# A computed minibinder for a bacterial DUF2281 domain: supplementary note on the interface

## The two chains and the site

Target, DUF2281 domain-containing protein from Bacteria: MSADQIIEDIKHLPREEQSRVVQFAVELARTRQATPERLAQIATEMLATTDASEKKRLEAELTSGFFGD

Starting binder, an 80-residue minibinder: SKDELAVLAAKILAILLVGNYEDVEVTENDDGTVTIKAADGTTITVDFEEKKITKKDPNGNTTTRRLTEPAVDYLRKALQ

Predicted structure:
């Protein structure tokens, strides 16, 4: 099941049900936003890791946390 | 310690915006912003009120990026 299929289904929901989906999306976004403490933790791990692949992954996560999408 | 936290934050910003964290210098400016100078002469200025970072490379090219609220909170604690 793809996101495009889900979005198309959402478009056909009654307004009340669309509001529930929006509320869930807002709550999901809030739970995914890094806290300052989480950013500090990621930063520390990124500097400490010697694995180039892990370092690059952590760098991308920090970039998203600092500047958003 | 406070100084260690500031150096850590400065290194992180240098990595993310410059790609090199060697020999960073941190300066608190009179207007409450903080400037980080990287080894290649690039400067990164953090504006806590406007919630943005301005990068200026040695050639004078300037770029500005907005910070998320958690990033501002982290940087304020580490750099101020």
């Amino acid at each position: 099941m793809s996101a495009d299929q889900i979005i198309e289904d959402i478009k056909h929901l009654p307004r009340e049900e669309q509001s529930r989906v929006v509320q869930f999306a807002v709550e999901l976004a809030r739970t995914r936003q890094a806290t300052p403490e989480r950013l500090a933790q990621i930063a520390t791990e990124m500097l400490a890791t010697t694995d180039a692949s892990e370092k690059k992954r952590l760098e991308a996560e920090l970039t998203s946390g600092f500047f958003g999408d | 310690s406070k100084d260690e936290l500031a150096v850590l934050a400065a290194k992180i910003l240098a990595i993310l915006l410059v790609g090199n964290y060697e020999d960073v210098e941190v300066t608190e400016n009179d207007d409450g912003t903080v400037t980080i100078k990287a080894a290649d002469g690039t400067t990164i200025t953090v504006d806590f009120e406007e919630k943005k970072i301005t990068k200026k490379d040695p050639n004078g090219n300037t770029t500005t990026r907005r910070l998320t609220e958690p990033a501002v909170d982290y940087l304020r604690k580490a750099l101020q």

The site on the target is formed mainly by two helical stretches. One runs from Pro36 to Leu47 and offers Ala40, Ala43, Met46 and Leu47; the other runs from Lys55 to Phe67 and offers Leu62, Phe66 and Phe67. The surface is largely greasy, with acidic Glu37, Glu59 and Asp69 among the oily residues.

The starting binder covers it with two helices. Helix 1 lies over Ala43, Met46, Leu47 and Leu62, while helix 2 sits near Pro36, Ala40 and Phe66. Strand residues and the loop before helix 2 reach Phe67.

All structures here are modelled, and the effect of each swap on binding is judged in silico, from a model's own scoring of the interface; nothing is measured.

## Helix 1 over Ala43, Met46 and Leu47

Step 1 combines Leu8Phe, Ile12Thr and Glu69Gln. In the starting binder, Leu8 rests on the target's Leu47, Ile12 touches Ala43, Leu47 and Leu62, and Glu69 has no steady contact. The trio is predicted to bind better and becomes the baseline. Phe8 now also reaches Ala43 and Thr44, while Thr12 keeps Ala43 and meets Met46. The larger aromatic ring at position 8 may help by covering more surface, but the three swaps are not separated.

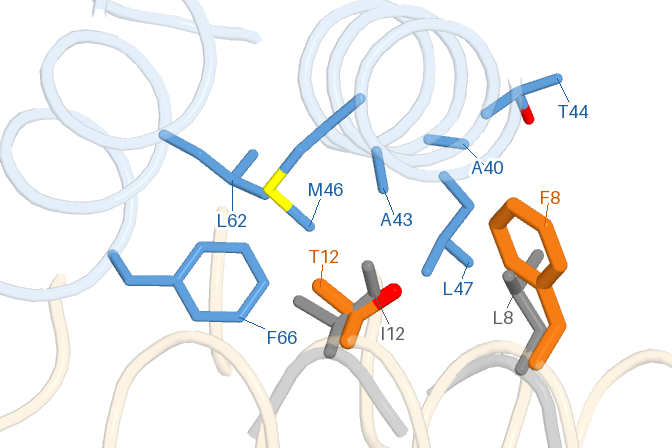
Leu8Phe and Ile12Thr beside target residues Ala43, Thr44, Met46 and Leu47, with the old side chains in gray, the new ones in orange and the target in blue. Only one of the repeated predictions is pictured each time, with dashes for its possible hydrogen bonds; the discussion ignores those that don't recur across predictions.

Step 2 tries Phe8Leu, Arg66Lys and Asp73Asn. Phe8 covers Ala43, Thr44 and Leu47; Arg66 makes only marginal contact with Phe66 and Phe67; Asp73 rests on Pro36. Together the swaps are predicted to be neutral, so the baseline stays. Leu8 gives up Thr44 but holds Ala43 and Leu47, and the other two positions keep their contacts. Leucine is probably greasy enough to serve here too.

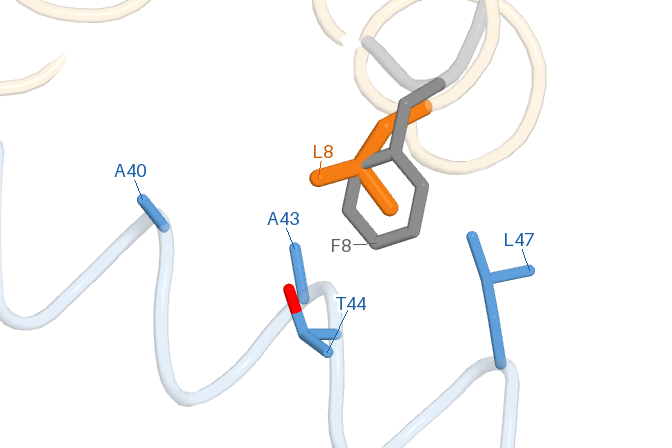
Phe8Leu near target residues Ala43, Thr44 and Leu47.

Step 3 pairs Ile15Val with Leu79Met. Ile15, on helix 1, touches Met46, Leu47 and Glu59, whereas Leu79, near the end of helix 2, has no steady contact with the target. This pair is a better predicted binder, and both swaps carry forward. Val15 keeps Met46 and Glu59 but releases Leu47, while neighboring Leu16 gains Met46. The smaller side chain may let the helix settle more comfortably, though Leu79Met could also contribute.

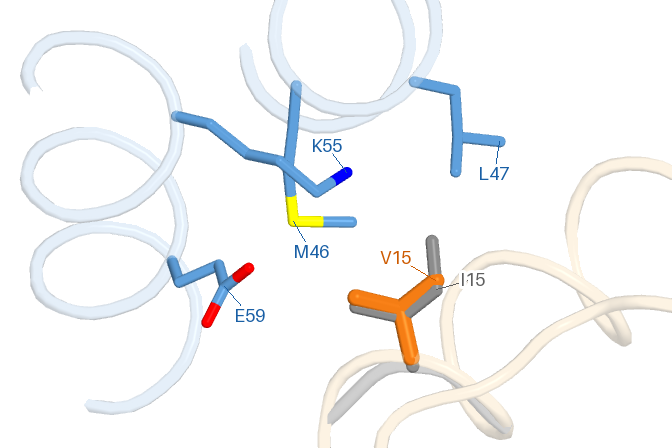
Ile15Val near target residues Met46, Leu47 and Glu59.

Step 4 puts isoleucine back with Val15Ile and adds Asp73Tyr on helix 2. Val15 rests on Met46 and Glu59, and Asp73 on Pro36. The pair is predicted to bind worse, and the baseline is kept. Ile15 recovers Leu47, Tyr73 still meets Pro36, and the binder's Lys11 now reaches Leu47. The contacts, if anything more numerous, do not explain the loss.

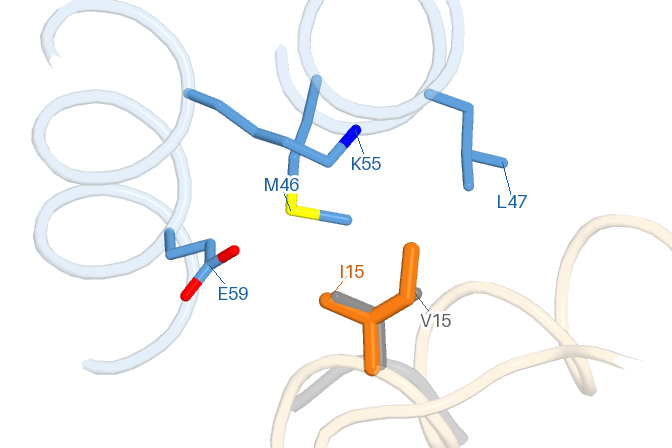
Val15Ile near target residues Met46, Leu47 and Glu59.

## Helix 2 over Pro36, Ala40 and Phe66

Step 5 joins Arg66Pro to Tyr74Phe. Arg66 sits at the edge of Phe66 and Phe67, while Tyr74 lies across Pro36, Ala40 and Phe66. The pair is predicted to be tolerated, with no real change, and the baseline stands. Phe74 keeps all three of tyrosine's contacts, and Pro66 remains marginal. Tyrosine's hydroxyl is probably dispensable here, since the aromatic ring is retained.

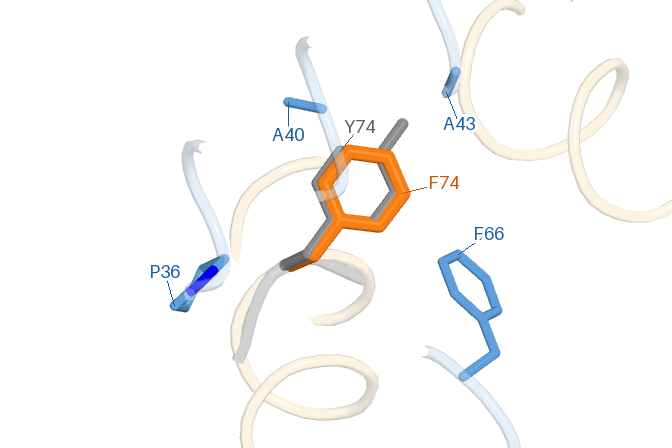
Tyr74Phe near target residues Pro36, Ala40 and Phe66.

Step 6 brings Ile53Leu, Tyr74Arg and Lys77Arg. Ile53, on a strand, rests on Phe67; Tyr74 spans Pro36, Ala40 and Phe66; Lys77 only just reaches Glu37. As a set they are predicted to destabilize the complex strongly, and none is kept. Arg77 does form a salt bridge with Glu37 and Leu53 stays on Phe67, but Arg74 loses Phe66, and helix 1 sheds several contacts. A charged side chain in place of an aromatic one suits this greasy patch poorly, which may be part of the cause.

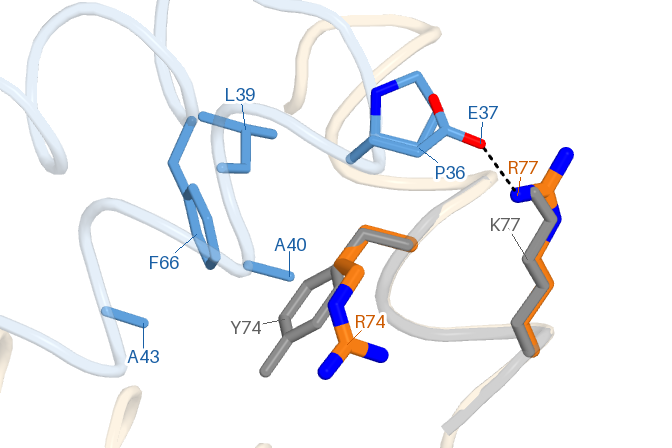
Tyr74Arg and Lys77Arg near target residues Pro36, Glu37, Ala40 and Phe66.

Step 7 tests Thr12Tyr with Tyr74Leu. Thr12 touches Ala43 and Met46, and Tyr74 again covers Pro36, Ala40 and Phe66. The result is a large predicted loss, so the baseline is unchanged. Leu74 keeps its neighbors and adds Leu39, but Tyr12 holds only Met46, while Phe8 loses Thr44 and Val15 loses both its contacts. Tyrosine's bulk at position 12 may push helix 1 away, although the change at 74 cannot be excluded.

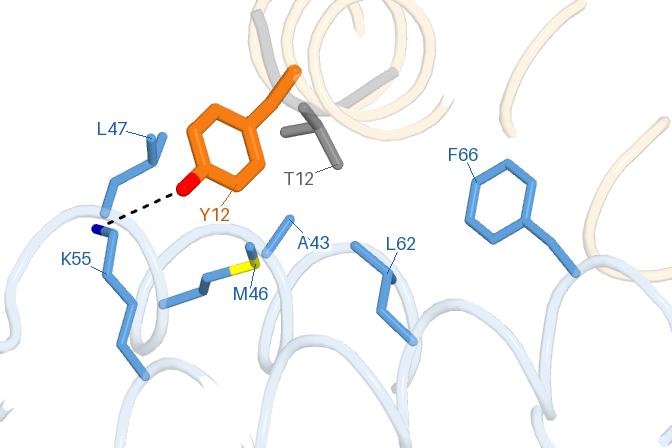
Thr12Tyr near target residues Ala43, Met46 and Leu47.

## Leu16 and Arg65, around Phe66 and Phe67

Step 8 swaps Leu16Tyr and Arg65Glu. Leu16 is buried against Met46, Glu59, Leu62 and Phe66; Arg65 rests on Phe67 and pairs with Asp69 in a salt bridge. The double swap is predicted to be severely damaging and is dropped. The whole pose shifts: Tyr16 has no steady contact, Phe8 loses all of its own, and Glu65 keeps Phe67 without the salt bridge. Tyrosine is probably too large and too polar for leucine's place.

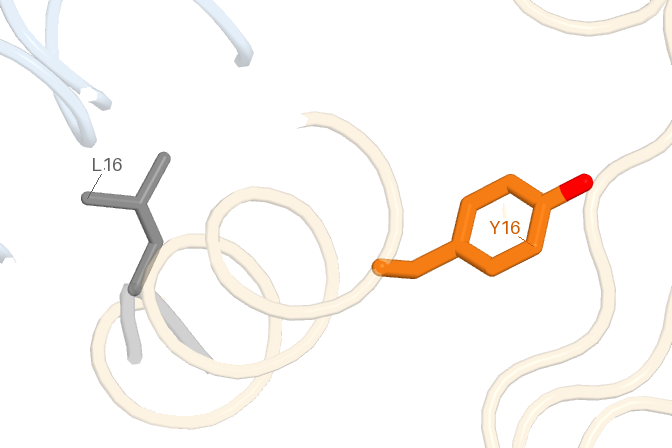
Leu16Tyr, with the old binder laid onto the new pose, where no target residue is close enough to be drawn.

Step 9 sets Phe8Tyr, Ile53Val and Arg65Tyr together. Phe8 covers Ala43, Thr44 and Leu47, Ile53 touches Phe67, and Arg65 has both Phe67 and its salt bridge to Asp69. The trio is predicted to leave binding about where it was, and the baseline holds. Tyr8 keeps only Leu47, Val53 lets go of Phe67, and Tyr65 stays on Phe67 but gives up the charge pairing. Tyrosine's ring may offset some of that loss by resting on the phenylalanine.

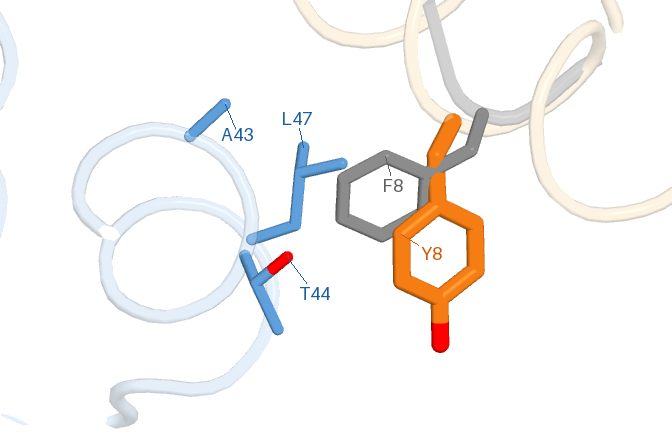
Phe8Tyr near target residues Ala43, Thr44 and Leu47.

Step 10 returns to the same two positions as step 8, with Leu16Lys and Arg65Leu. Leu16 still fills the space between Met46, Glu59, Leu62 and Phe66, and Arg65 still holds Phe67 and Asp69. The pair is a far poorer predicted binder, and the baseline remains. The pose moves again; Lys16 has no steady contact and Phe8 loses its three, though Leu65 keeps Phe67. Burying lysine's charge among oily residues is likely costly.

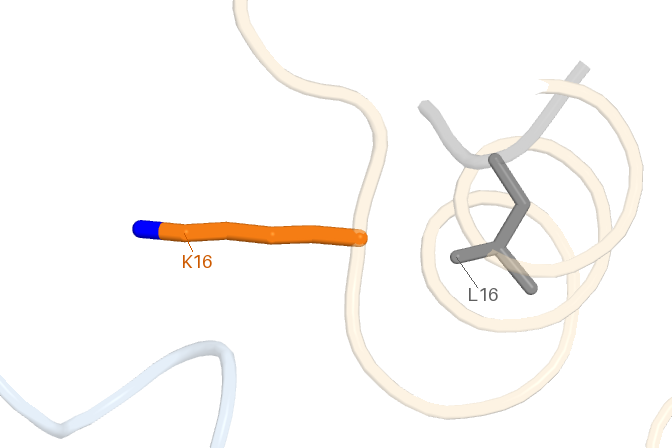
Leu16Lys, with the old binder laid onto the new pose, where no target residue is close enough to be drawn.

## The loop at position 68 and its neighbors

Step 11 makes three swaps, Tyr21Asp, Thr68Gln and Tyr74Phe. Tyr21, in a loop, touches Leu47. Thr68 rests on Phe66 and Phe67, its side chain hydrogen-bonds to the backbone of Gly65 and Phe66, and its own backbone bonds to that of Phe66. Tyr74 covers Pro36, Ala40 and Phe66. The set is predicted to be advantageous and becomes the new baseline. Gln68 loses the side-chain hydrogen bonds but keeps the backbone one and adds Gly68; Phe74 keeps its contacts, and Asp21 hardly meets Leu47. Glutamine's longer side chain may help by reaching further, but no swap is isolated.

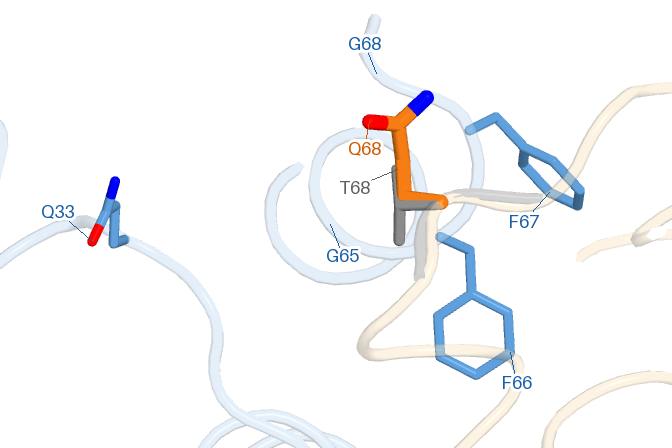
Thr68Gln near target residues Gly65, Phe66, Phe67 and Gly68.

Step 12 introduces Arg66Tyr, Gln68Leu and Ala71Val. Arg66 is marginal, Gln68 touches Phe66, Phe67 and Gly68 besides its backbone bond to Phe66, and Ala71 rests on Phe66. Together they are predicted to bind far worse, and the baseline stays. Leu68 keeps only the backbone bond, Val71 still meets Phe66, and nearby Pro70 and Asp73 lose contacts with the Ala34–Pro36 stretch. Valine's extra bulk may disturb the start of helix 2, but the cause is not isolated.

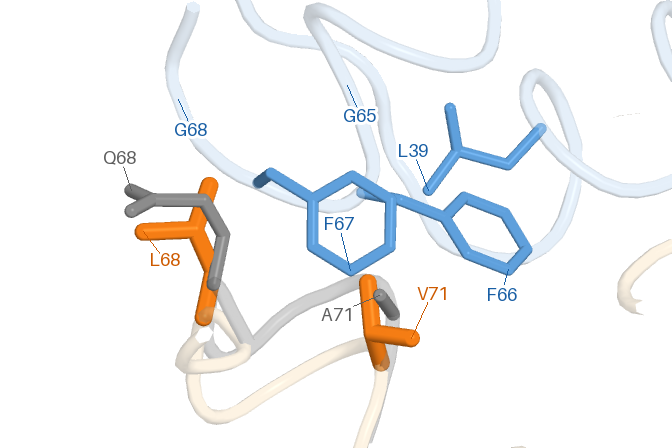
Gln68Leu and Ala71Val near target residues Gly65, Phe66, Phe67 and Gly68.

Step 13 combines Phe8Leu, Leu16Phe and Gln68Glu. Phe8 lies on Ala43, Thr44 and Leu47; Leu16 on Met46, Glu59, Leu62 and Phe66; Gln68 on Phe66, Phe67 and Gly68. A large predicted loss follows, and nothing is carried forward. Glu68 keeps every contact of glutamine and Leu8 trades Leu47 for Ala40, but Phe16 gives up Met46 and Glu59 for Phe67, and the salt bridge from Lys77 to Glu37 disappears. Phenylalanine may simply be too big at position 16.

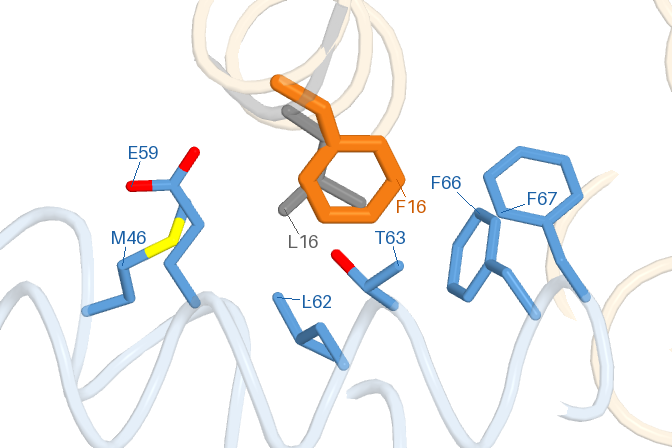
Leu16Phe near target residues Met46, Glu59, Leu62, Phe66 and Phe67.

## Helix 1 and helix 2 around Phe66

Step 14 tries Leu13Tyr and Arg66Gln. Leu13, on helix 1, rests on Phe66, while Arg66 stays marginal. The pair is predicted to destabilize the complex markedly, so the baseline is retained. Tyr13 has no steady contact, Gln66 is as peripheral as arginine was, and Val15 loses Glu59. Tyrosine is probably too bulky for leucine's position.

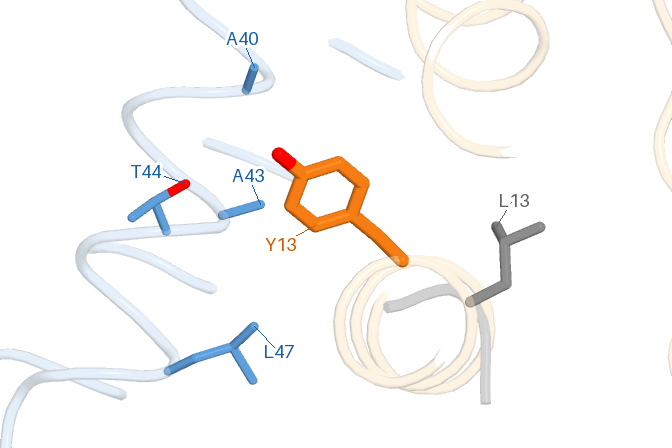
Leu13Tyr, with the old binder laid onto the new pose, near target residues Ala40, Ala43, Thr44 and Leu47.

Step 15 changes Arg65Lys, Leu67Tyr and Pro70Phe. Arg65 holds Phe67 and the salt bridge to Asp69, Leu67 touches Phe66 and Phe67, and Pro70 rests on Ala34, Thr35 and Pro36. The trio is predicted to be highly damaging, and the baseline stands. The model no longer places the binder reliably, so there are no new contacts to interpret. Two large aromatic rings in tight contact regions may be the problem.

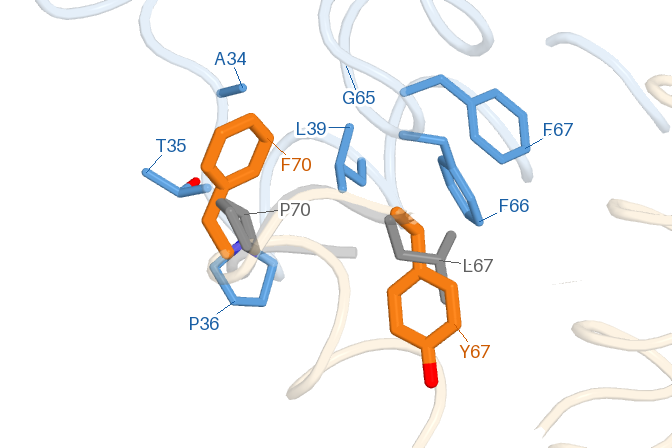
Leu67Tyr and Pro70Phe near target residues Ala34, Thr35, Pro36, Phe66 and Phe67.

Step 16 applies Val15Arg, Leu17Met and Phe74Asn. Val15 touches Met46 and Glu59, Leu17 rests on Phe67, and Phe74 covers Pro36, Ala40 and Phe66. This set is a much poorer predicted binder and is not kept. Again the modelled placement is too uncertain to read contacts from. Putting polar groups where greasy ones sat, at 15 and 74, is a likely reason.

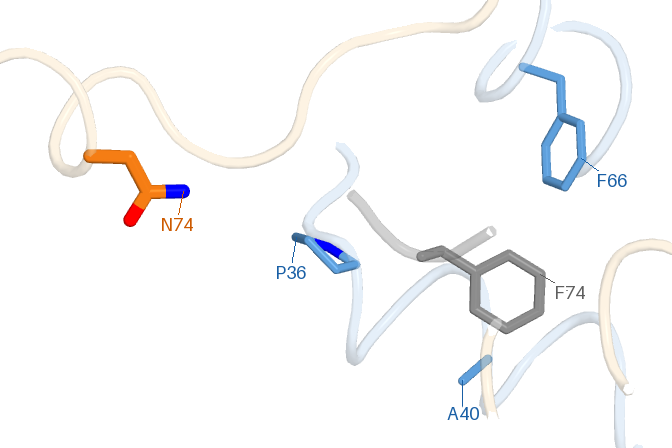
Phe74Asn, with the variant laid onto the earlier design's pose, near target residues Pro36, Ala40 and Phe66.

## The whole complex

The best design overall is the baseline set at step 11, which is predicted to bind far better than the starting binder: SKDELAVFAAKTLAVLLVGNDEDVEVTENDDGTVTIKAADGTTITVDFEEKKITKKDPNGNTTTRRLQQPAVDFLRKAMQ

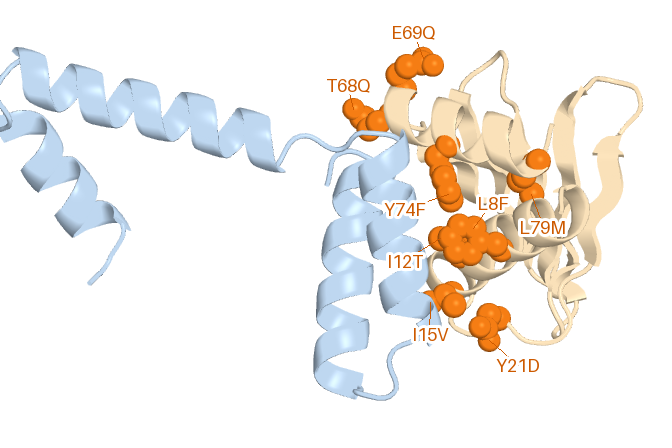
The whole final complex, with the target in pale blue, the binder in pale orange and the side chains that differ from the start as orange spheres.

## What this target wants from a binder

The predictions favor a greasy helix 1. Leucine at 16 is the steadiest lesson: tyrosine, lysine and phenylalanine there all come with large predicted losses, though always alongside other swaps. Leucine at 13 also looks worth keeping. At 15, small valine is favored over isoleucine in two paired comparisons, and arginine appears in a failed set. Position 8 is more forgiving, accepting leucine, phenylalanine or tyrosine, while threonine at 12 looks safer than tyrosine.

On helix 2, position 74 favors an aromatic ring against Pro36, Ala40 and Phe66. Phenylalanine and tyrosine both serve; arginine, leucine and asparagine appear only in much poorer sets. Lysine at 77 can pair with Glu37, but gaining a salt bridge there with arginine did not rescue a weakened greasy contact.

Near Phe66 and Phe67, glutamine at 68 belongs to the best set, and leucine at 67, proline at 70 and alanine at 71 are best left alone, on less certain evidence. Arginine at 65 can pair with Asp69, yet tyrosine is tolerated. Position 66 is peripheral, with lysine and proline both accepted in neutral sets. Above all, the predictions advise against placing bulk or charge where helix 1 is buried.